Target, the DNA mismatch repair protein MutT from Hyphomicrobiales: MKIRLFHWAHLARRPLTLGVRALAFDPTGRVFLVRHTYLPGWHLAGGGVDAGETTETAVARELMEEGGVSLDARPALVSVHFNRAASQRDHVLVYLCRDVRQAAPKAPDLEIADSGFFALDALPTGTTPATLRRIAEHRGDAPVDPHW

Starting design, a 93-residue minibinder: PTPAQIERRRRELDEAHAALARDEAATLERFDALIRRLAAEREALGGRLTPEQAAALDAAMIAAPHGKRRVVRKVGDVFRTIGHQKRELRKLQ

A model of the two together, with the target as the first chain:
């Protein structure tokens, strides 16, 4: 009983968290990246999974919210990464989203300082190392790393 | 890692925390100013707005607090990450 109670209390304080990130490509093969107003660097669009939604819904929602980017096809889960820098309980799911649409370039807002579609050989200065690793894995230039 | 490397990393984490706190505060203040401006415009122009203008303003009054909550959540994740890395660094002393 005492060992089980200790284990239960420990688990109650450290829930597992899931995040999603989009490898979202327009029809010309450019990847969608965002730069937040409160962080340096260019990132894949994404965020946490809300209670009550699937991870597929979460990635579609984040693309729309951060970039006004919409999906016609079902996103494909391509990898899962343990984000050990964040905690011992955080995982990131990477979804491939092909031929995404954006009706008009998204103007900067109070959350997103800049965003756009970039050719894989012309990524913006300050693209984060984690983003670079995911792109390299997508291109076949590196094996998929189980860490973020 | 050497004691000097550990101390350098600690300073980097402290600086990252301070920078994030400043940038978050600035972003949240801009959201608060927008929210106040939208409410003031709605009140001042109420009956003089076309249905289309009123709908757009009402939509913005919903969207701005939502955007603020998104920033708070995402910044919180980064603060948690920095805190975790500081704790891991203390284990090396």
């Amino acid at each position: 009983m005492k060992i089980r109670l200790f284990h239960w209390a420990h688990l109650a304080r450290r829930p597992l968290t899931l995040g999603v990130r989009a490898l979202a490509f327009d029809p010309t093969g450019r990847v969608f990246l965002v730069r937040h107003t409160y962080l340096p660097g260019w990132h894949l669009a994404g965020g946490g999974v809300d209670a009550g939604e699937t991870t597929e819904t979460a990635v579609a929602r984040e693309l729309m919210e951060e970039g006004g980017v919409s999906l016609d096809a079902r996103p494909a889960l391509v990898s899962v990464h343990f984000n050990r820098a964040a905690s011992q309980r955080d995982h990131v799911l990477v979804y491939l989203c092909r031929d995404v649409r954006q009706a008009a370039p998204k103007a900067p807002d109070l959350e997103i300082a800049d965003s756009g579609f970039f050719a894989l050989d012309a990524l913006p200065t300050g693209t984060t190392p984690a983003t670079l690793r995911r792109i390299a894995e997508h291109r076949g230039d590196a094996p998929v790393d189980p860490h973020w | 890692p050497t004691p000097a490397q550990i101390e350098r990393r600690r300073r980097e984490l402290d600086e990252a925390h301070a920078a994030l706190a400043r940038d978050e505060a600035a972003t949240l203040e801009r959201f608060d100013a927008l929210i106040r401006r939208l409410a003031a415009e709605r009140e001042a122009l109420g009956g003089r707005l076309t249905p289309e203008q009123a709908a757009a303003l009402d939509a913005a009054m919903i969207a701005a607090p939502h955007g603020k909550r998104r920033v708070v959540r995402k910044v919180g994740d980064v603060f948690r990450t920095i805190g975790h890395q500081k704790r891991e660094l203390r284990k090396l002393q």

The site on the target includes a loop bearing T37, Y38 and L39, an acidic cluster of E62, E65, E66 and E111, the nonpolar L110, and another loop running from R84 to Q88. The binder meets it with helices 1 and 2. Every structure and binding outcome described here comes from computational prediction, with nothing measured. Each mutant is compared with the baseline, the best design up to that point.

## Mutant 1: D23R

Problem: Binder D23, on helix 1, rests against target Y38. What does reversing its charge with D23R do?

Solution: The mutant is predicted to bind far more tightly and becomes the baseline. R23 also lies against Y38. A long, positive side chain probably suits the aromatic ring and this acidic site better than a short, negative one.

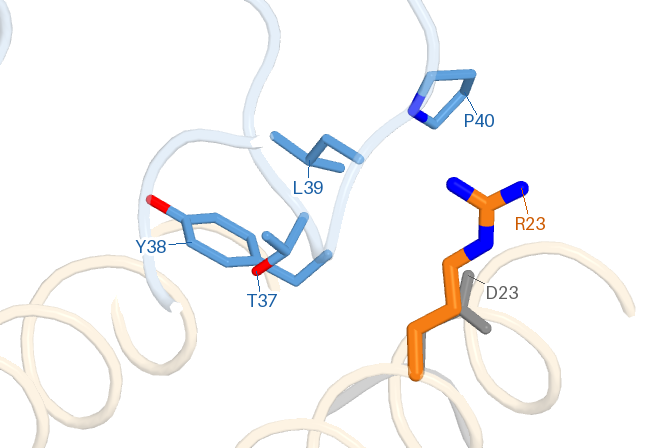
D23R beside target T37, Y38, L39 and P40, with the old side chain gray, the new one orange and target residues blue. Only one of the repeated predictions is pictured each time, with dashes for its possible hydrogen bonds; the text goes by what most predictions agree on, which may be fewer bonds.

## Mutant 2: V71L

Problem: On binder helix 2, V71 sits against target Y38 and E111. How does the longer side chain of V71L fare?

Solution: The predicted effect is negative, so V71 stays. L71 touches Y38 but not E111. Binder T27 trades its hydrogen bond to target T37 for contact with L110, and binder R70 no longer nestles against E111. The added bulk seems to displace its neighbors.

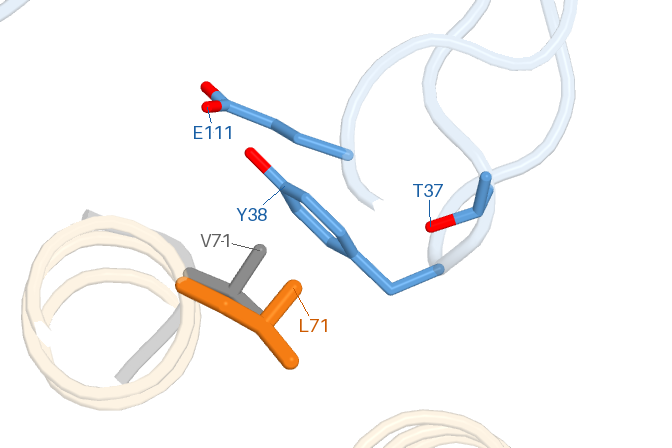
V71L with target T37, Y38 and E111.

## Mutant 3: V78A

Problem: Binder V78, on helix 2, contacts target L39. What follows from shortening it with V78A?

Solution: The result is a predicted loss, and the baseline stands. A78 only grazes L39. Binder K74 gains contact with target Y38, while binder Q85 loses target A85. Alanine is probably too small to bury L39 well.

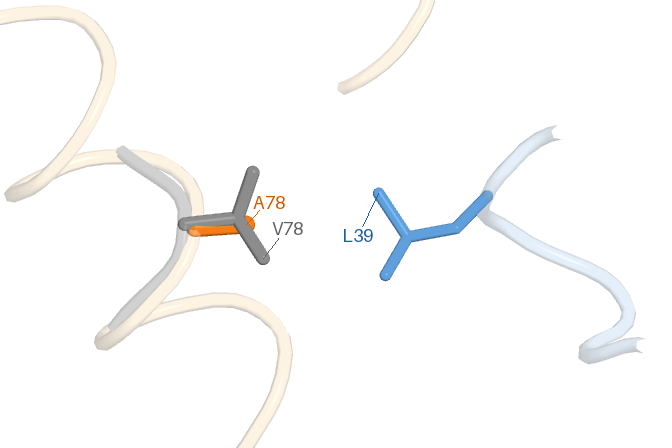
V78A with target L39.

## Mutant 4: K74Y

Problem: K74, on binder helix 2, forms salt bridges with target E62 and E66 and a hydrogen bond to the backbone of G46. What is the effect of K74Y?

Solution: This mutant is predicted to bind far more weakly, so K74 remains. It cannot be placed reliably on the target, leaving its contacts unknown. A bulky, neutral ring presumably cannot replace a positive charge among the glutamates.

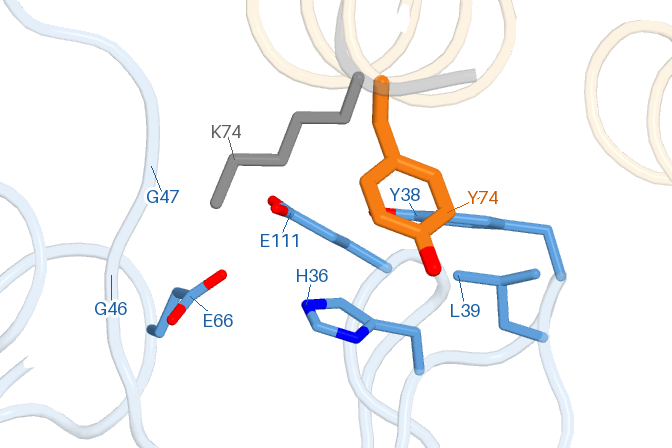
K74Y laid onto the baseline's pose, with target H36, Y38, L39, G46, G47, E66 and E111.

## Mutant 5: L20M

Problem: Binder L20, on helix 1, leans on target Y38. How does the unbranched side chain of L20M compare?

Solution: The substitution is computed to be unfavorable and is dropped. M20 reaches target L39 as well as Y38, and binder K74 also meets Y38. These added contacts do not explain the loss.

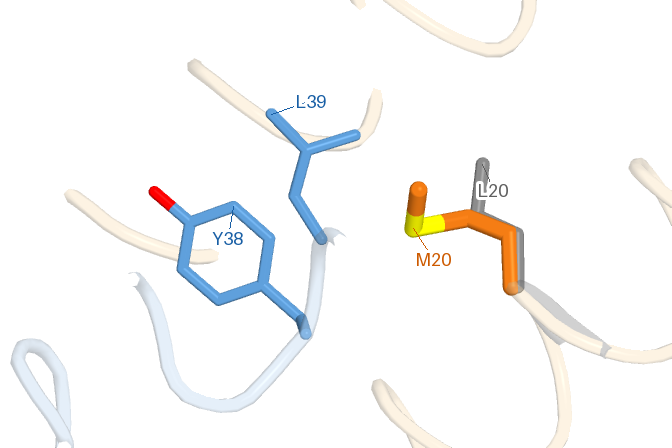
L20M with target Y38 and L39.

## Mutant 6: A16Q, V78L and T81A

Problem: Binder A16, on helix 1, has no consistent target contact, while V78 and T81 on helix 2 touch target L39 and A86, respectively. What do A16Q, V78L and T81A do together?

Solution: They give a predicted gain, and all three enter the baseline. Q16 still lacks a steady partner, A81 keeps A86, and L78 spans target Y38 and L39. Fuller nonpolar packing at 78 would fit the loss with V78A, but no substitution here can be credited alone.

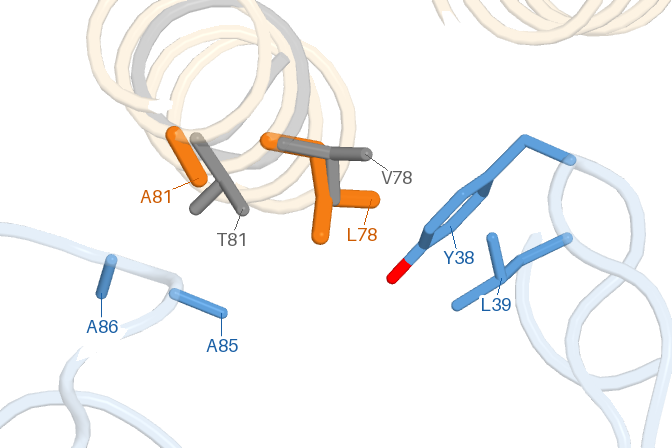
V78L and T81A with target Y38, L39, A85 and A86.

## Mutant 7: H84M

Problem: H84, on binder helix 2, hydrogen-bonds to the backbone of target R84 and lies along A86, S87 and Q88. What happens with H84M?

Solution: Binding is predicted to be weaker, and H84 is kept. M84 merely brushes A86. Methionine lacks the polar ring that appears to hold histidine against this loop.

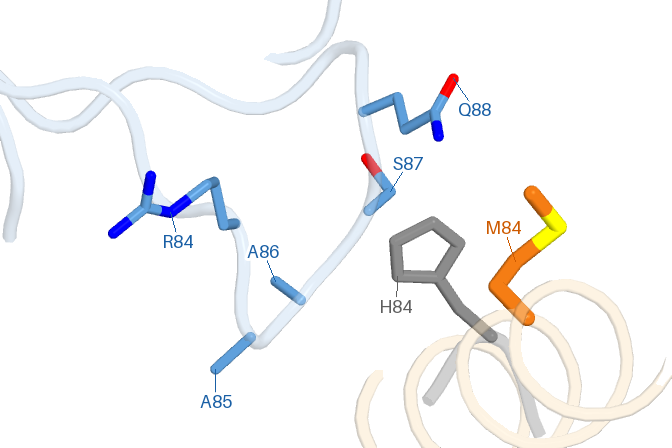
H84M with the target loop from R84 to Q88.

## Mutant 8: E24S

Problem: Binder E24, on helix 1, makes only glancing contact with target Y38. What does E24S bring?

Solution: The predicted effect is positive, and S24 joins the baseline. Its contact with Y38 is just as marginal, but binder R23 gains a hydrogen bond to the backbone of target T37. Removing the adjacent negative charge may free the arginine, or simply suit the acidic site.

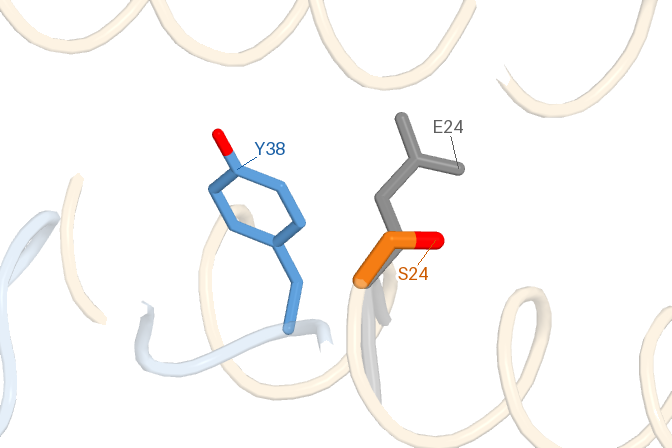
E24S with target Y38.

## Mutant 9: R30S

Problem: R30, on binder helix 1, lies against target L110. How does the small, neutral side chain of R30S perform?

Solution: Predicted binding is about the same, and the baseline keeps R30. S30 still contacts L110, suggesting that neither arginine's length nor its charge is essential here.

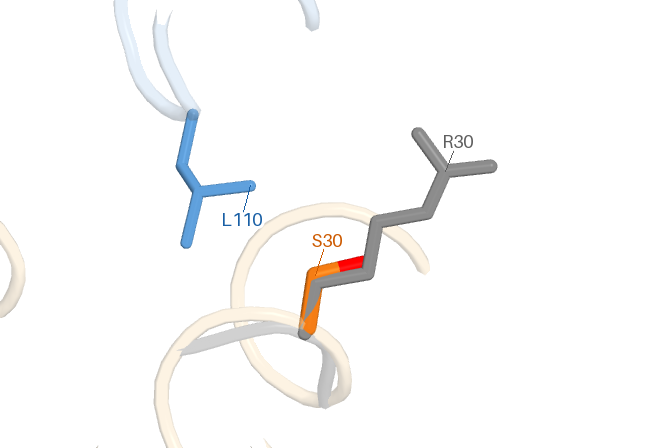
R30S with target L110.

## Mutant 10: V71Y

Problem: Binder V71 touches target Y38 and E111. What comes of placing an aromatic ring there with V71Y?

Solution: A predicted loss leaves V71 in place. Y71 retains those partners, and binder T27 and K74 pick up target L110 and Y38, respectively. However, binder R23 loses its packing with Y38, T27 its hydrogen bond to target T37, and L34 its contact with L110. As with leucine, a larger residue seems to disturb how helix 1 sits.

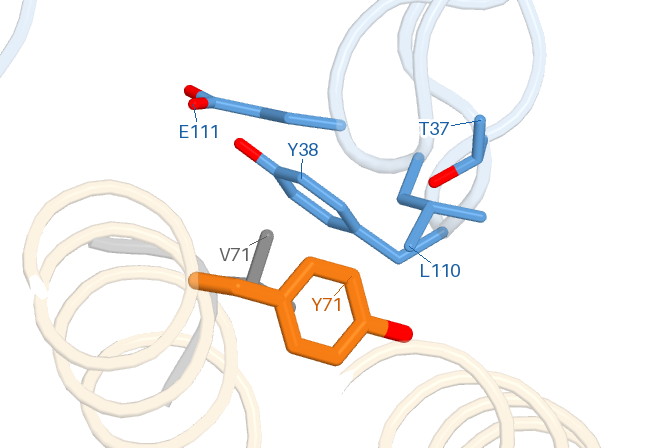
V71Y with target T37, Y38, L110 and E111.

## Mutant 11: L49A

Problem: L49 lies in a binder loop and makes no lasting contact with the target. Does L49A matter?

Solution: The computed effect is neutral, and L49 is retained. A49 has no steady target partner either, which probably explains the indifference.

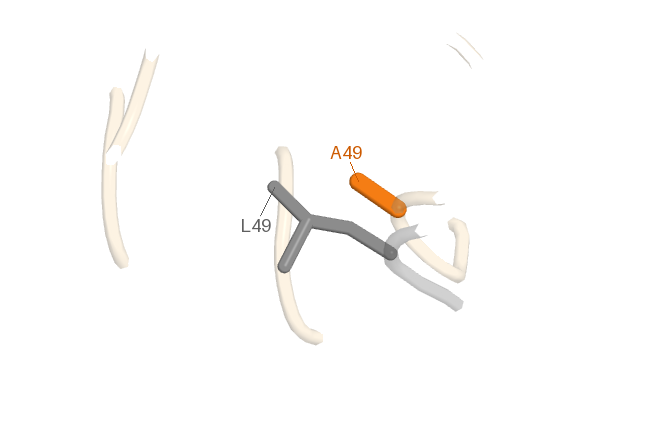
L49A, with no target residue close enough to be drawn.

## Mutant 12: R23Y

Problem: Binder R23 now hydrogen-bonds to the backbone of target T37 and rests on Y38. How does R23Y compare?

Solution: The mutant is predicted to bind more weakly and is set aside. Y23 keeps the Y38 contact without the hydrogen bond. Losing that bond, the positive charge or the flexible chain could each contribute.

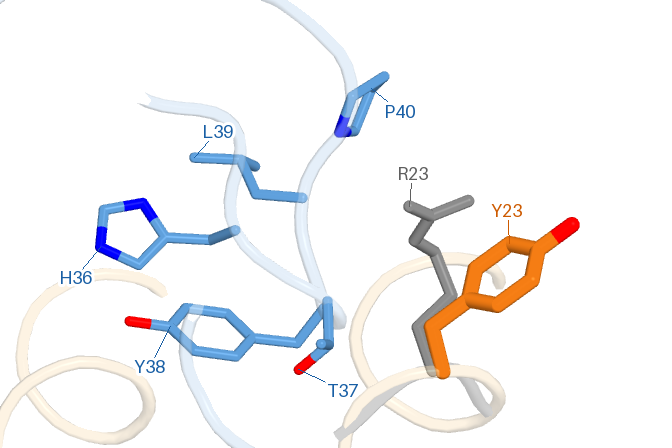
R23Y with target residues H36 to P40.

## Mutant 13: R23N, V71F and A81T

Problem: Binder R23 engages target T37 and Y38, binder V71 meets Y38 and E111, and binder A81 touches A86. What is the combined effect of R23N, V71F and A81T?

Solution: The combination is computed to be strongly unfavorable, and none of it is kept. N23 has no stable target contact, F71 retains only Y38, and T81 still touches A86. Binder T27 exchanges its bond to target T37 for contact with L110, and binder Q85 loses target A85. Earlier mutants make positions 23 and 71 likely contributors, but their shares cannot be separated.

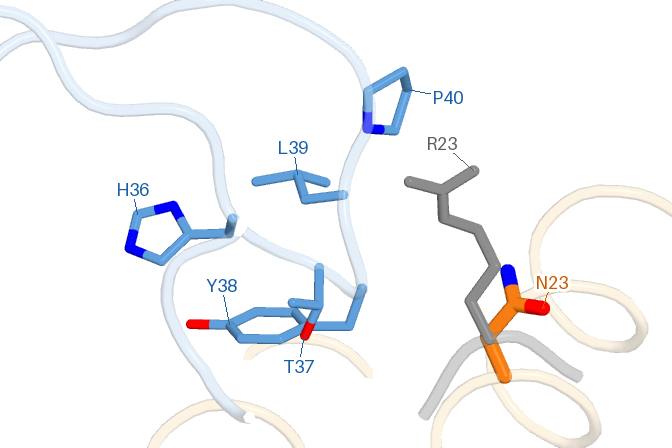
R23N with target residues H36 to P40.

## Mutant 14: R23K

Problem: Binder R23 bonds to the target's T37 backbone and lies against Y38. What happens when R23K supplies a different positive side chain?

Solution: Predicted binding is essentially unchanged, and R23 stays. K23 contacts Y38 but lacks the hydrogen bond. Taken with aspartate and tyrosine, this suggests that a long, positive side chain matters more than the bond itself.

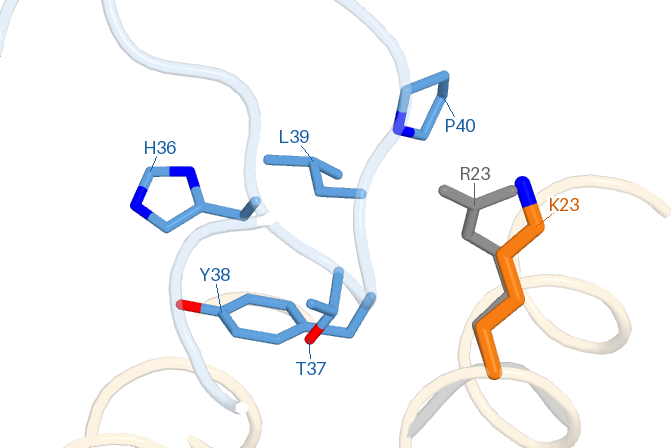
R23K with target residues H36 to P40.

## Mutant 15: K91S

Problem: K91, near the end of binder helix 2, just skims target Q88. What does K91S do?

Solution: There is no clear predicted gain or loss, so the baseline stands. S91 has no regular target contact. Binder E88 gains a salt bridge with target R84, while binder R23 loses its bond to the T37 backbone. These changes may offset each other, or both may be minor.

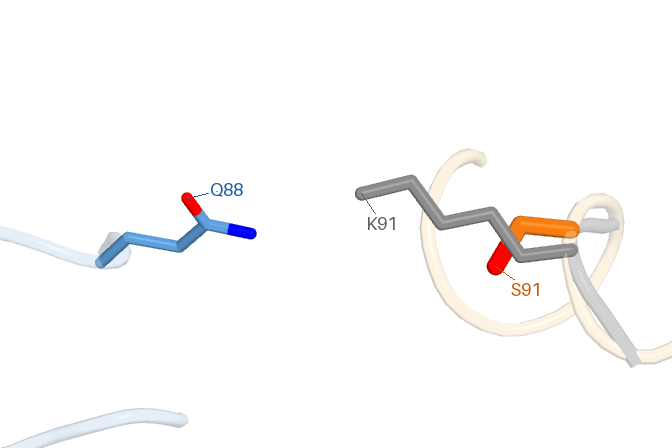
K91S with target Q88.

## Mutant 16: T27V

Problem: Binder T27, on helix 1, hydrogen-bonds to target T37. What results when T27V replaces its hydroxyl with a methyl group?

Solution: The mutant is predicted to bind about as tightly, and T27 is kept. The similarly shaped V27 sits against T37, so packing can apparently stand in for the hydrogen bond. Losing that bond is therefore unlikely to explain the position 71 results by itself.

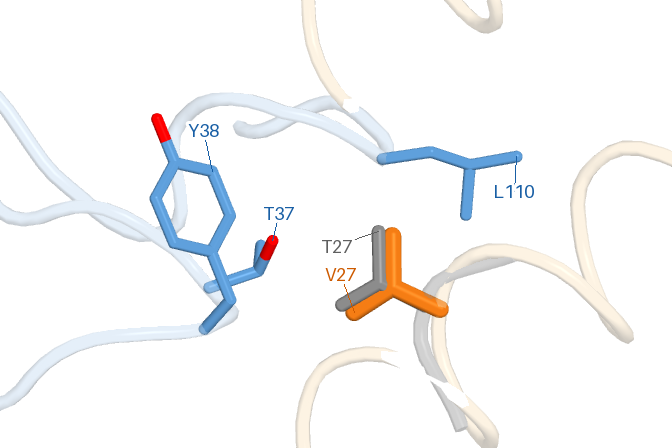
T27V with target T37, Y38 and L110.

## Mutant 17: R70K

Problem: R70, on binder helix 2, forms salt bridges with target E62, E65, E66 and E111, presses against E65 and E111, and lies near the like-charged R61. How does R70K fare?

Solution: The predicted effect is negative, so R70 remains. K70 keeps the bridges to E62, E65 and E111, but loses the one to E66 and the packing against E65. Although lysine avoids the close approach to R61, arginine's broad guanidinium group probably spans the cluster better.

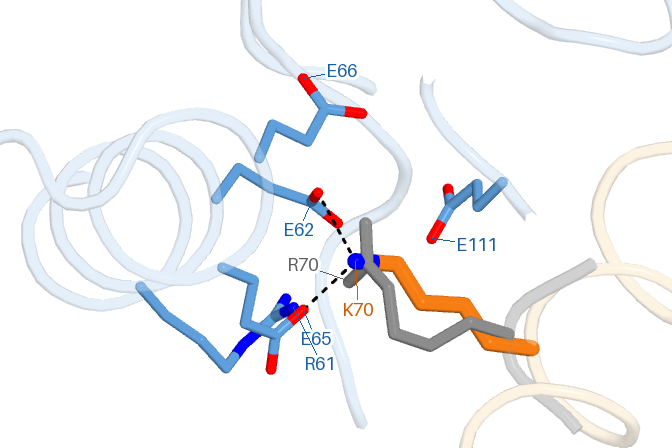
R70K with target R61, E62, E65, E66 and E111.

## The design and its interface

The best design overall is mutant 8, which carries A16Q, D23R, E24S, V78L and T81A and is predicted to bind far more tightly than the start.

Its sequence: PTPAQIERRRRELDEQHAALARRSAATLERFDALIRRLAAEREALGGRLTPEQAAALDAAMIAAPHGKRRVVRKVGDLFRAIGHQKRELRKLQ

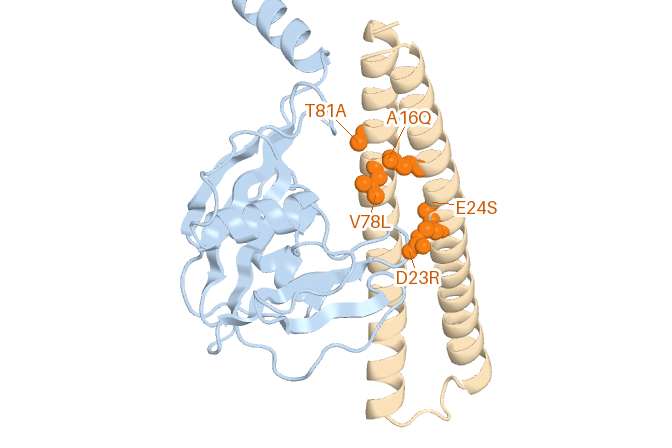
The whole final complex, with the target pale blue, the binder pale orange and side chains that differ from the start as orange spheres.

Against this target, the predictions favor positive side chains facing the acidic cluster: arginine at binder position 70, where lysine falls short, and lysine at 74, which also reaches the backbone of target G46. Around target Y38 and L39, they favor a long, positive residue at binder position 23, leucine at 20 and a compact valine at 71. Serine is preferred to glutamate at 24, and leucine appears to suit 78, although it is tested only in combination. Histidine at binder position 84 engages the target's R84 to Q88 loop.

Binder positions 27, 30, 49 and 91 tolerate the substitutions tried. Binder F31 and L34 cover target L110, binder H66 bonds to E65, and binder V75 meets Y38, but their importance is untested. The predictions argue against aspartate or tyrosine at 23, extra bulk at 71, tyrosine at 74, alanine at 78, and methionine at 20 or 84.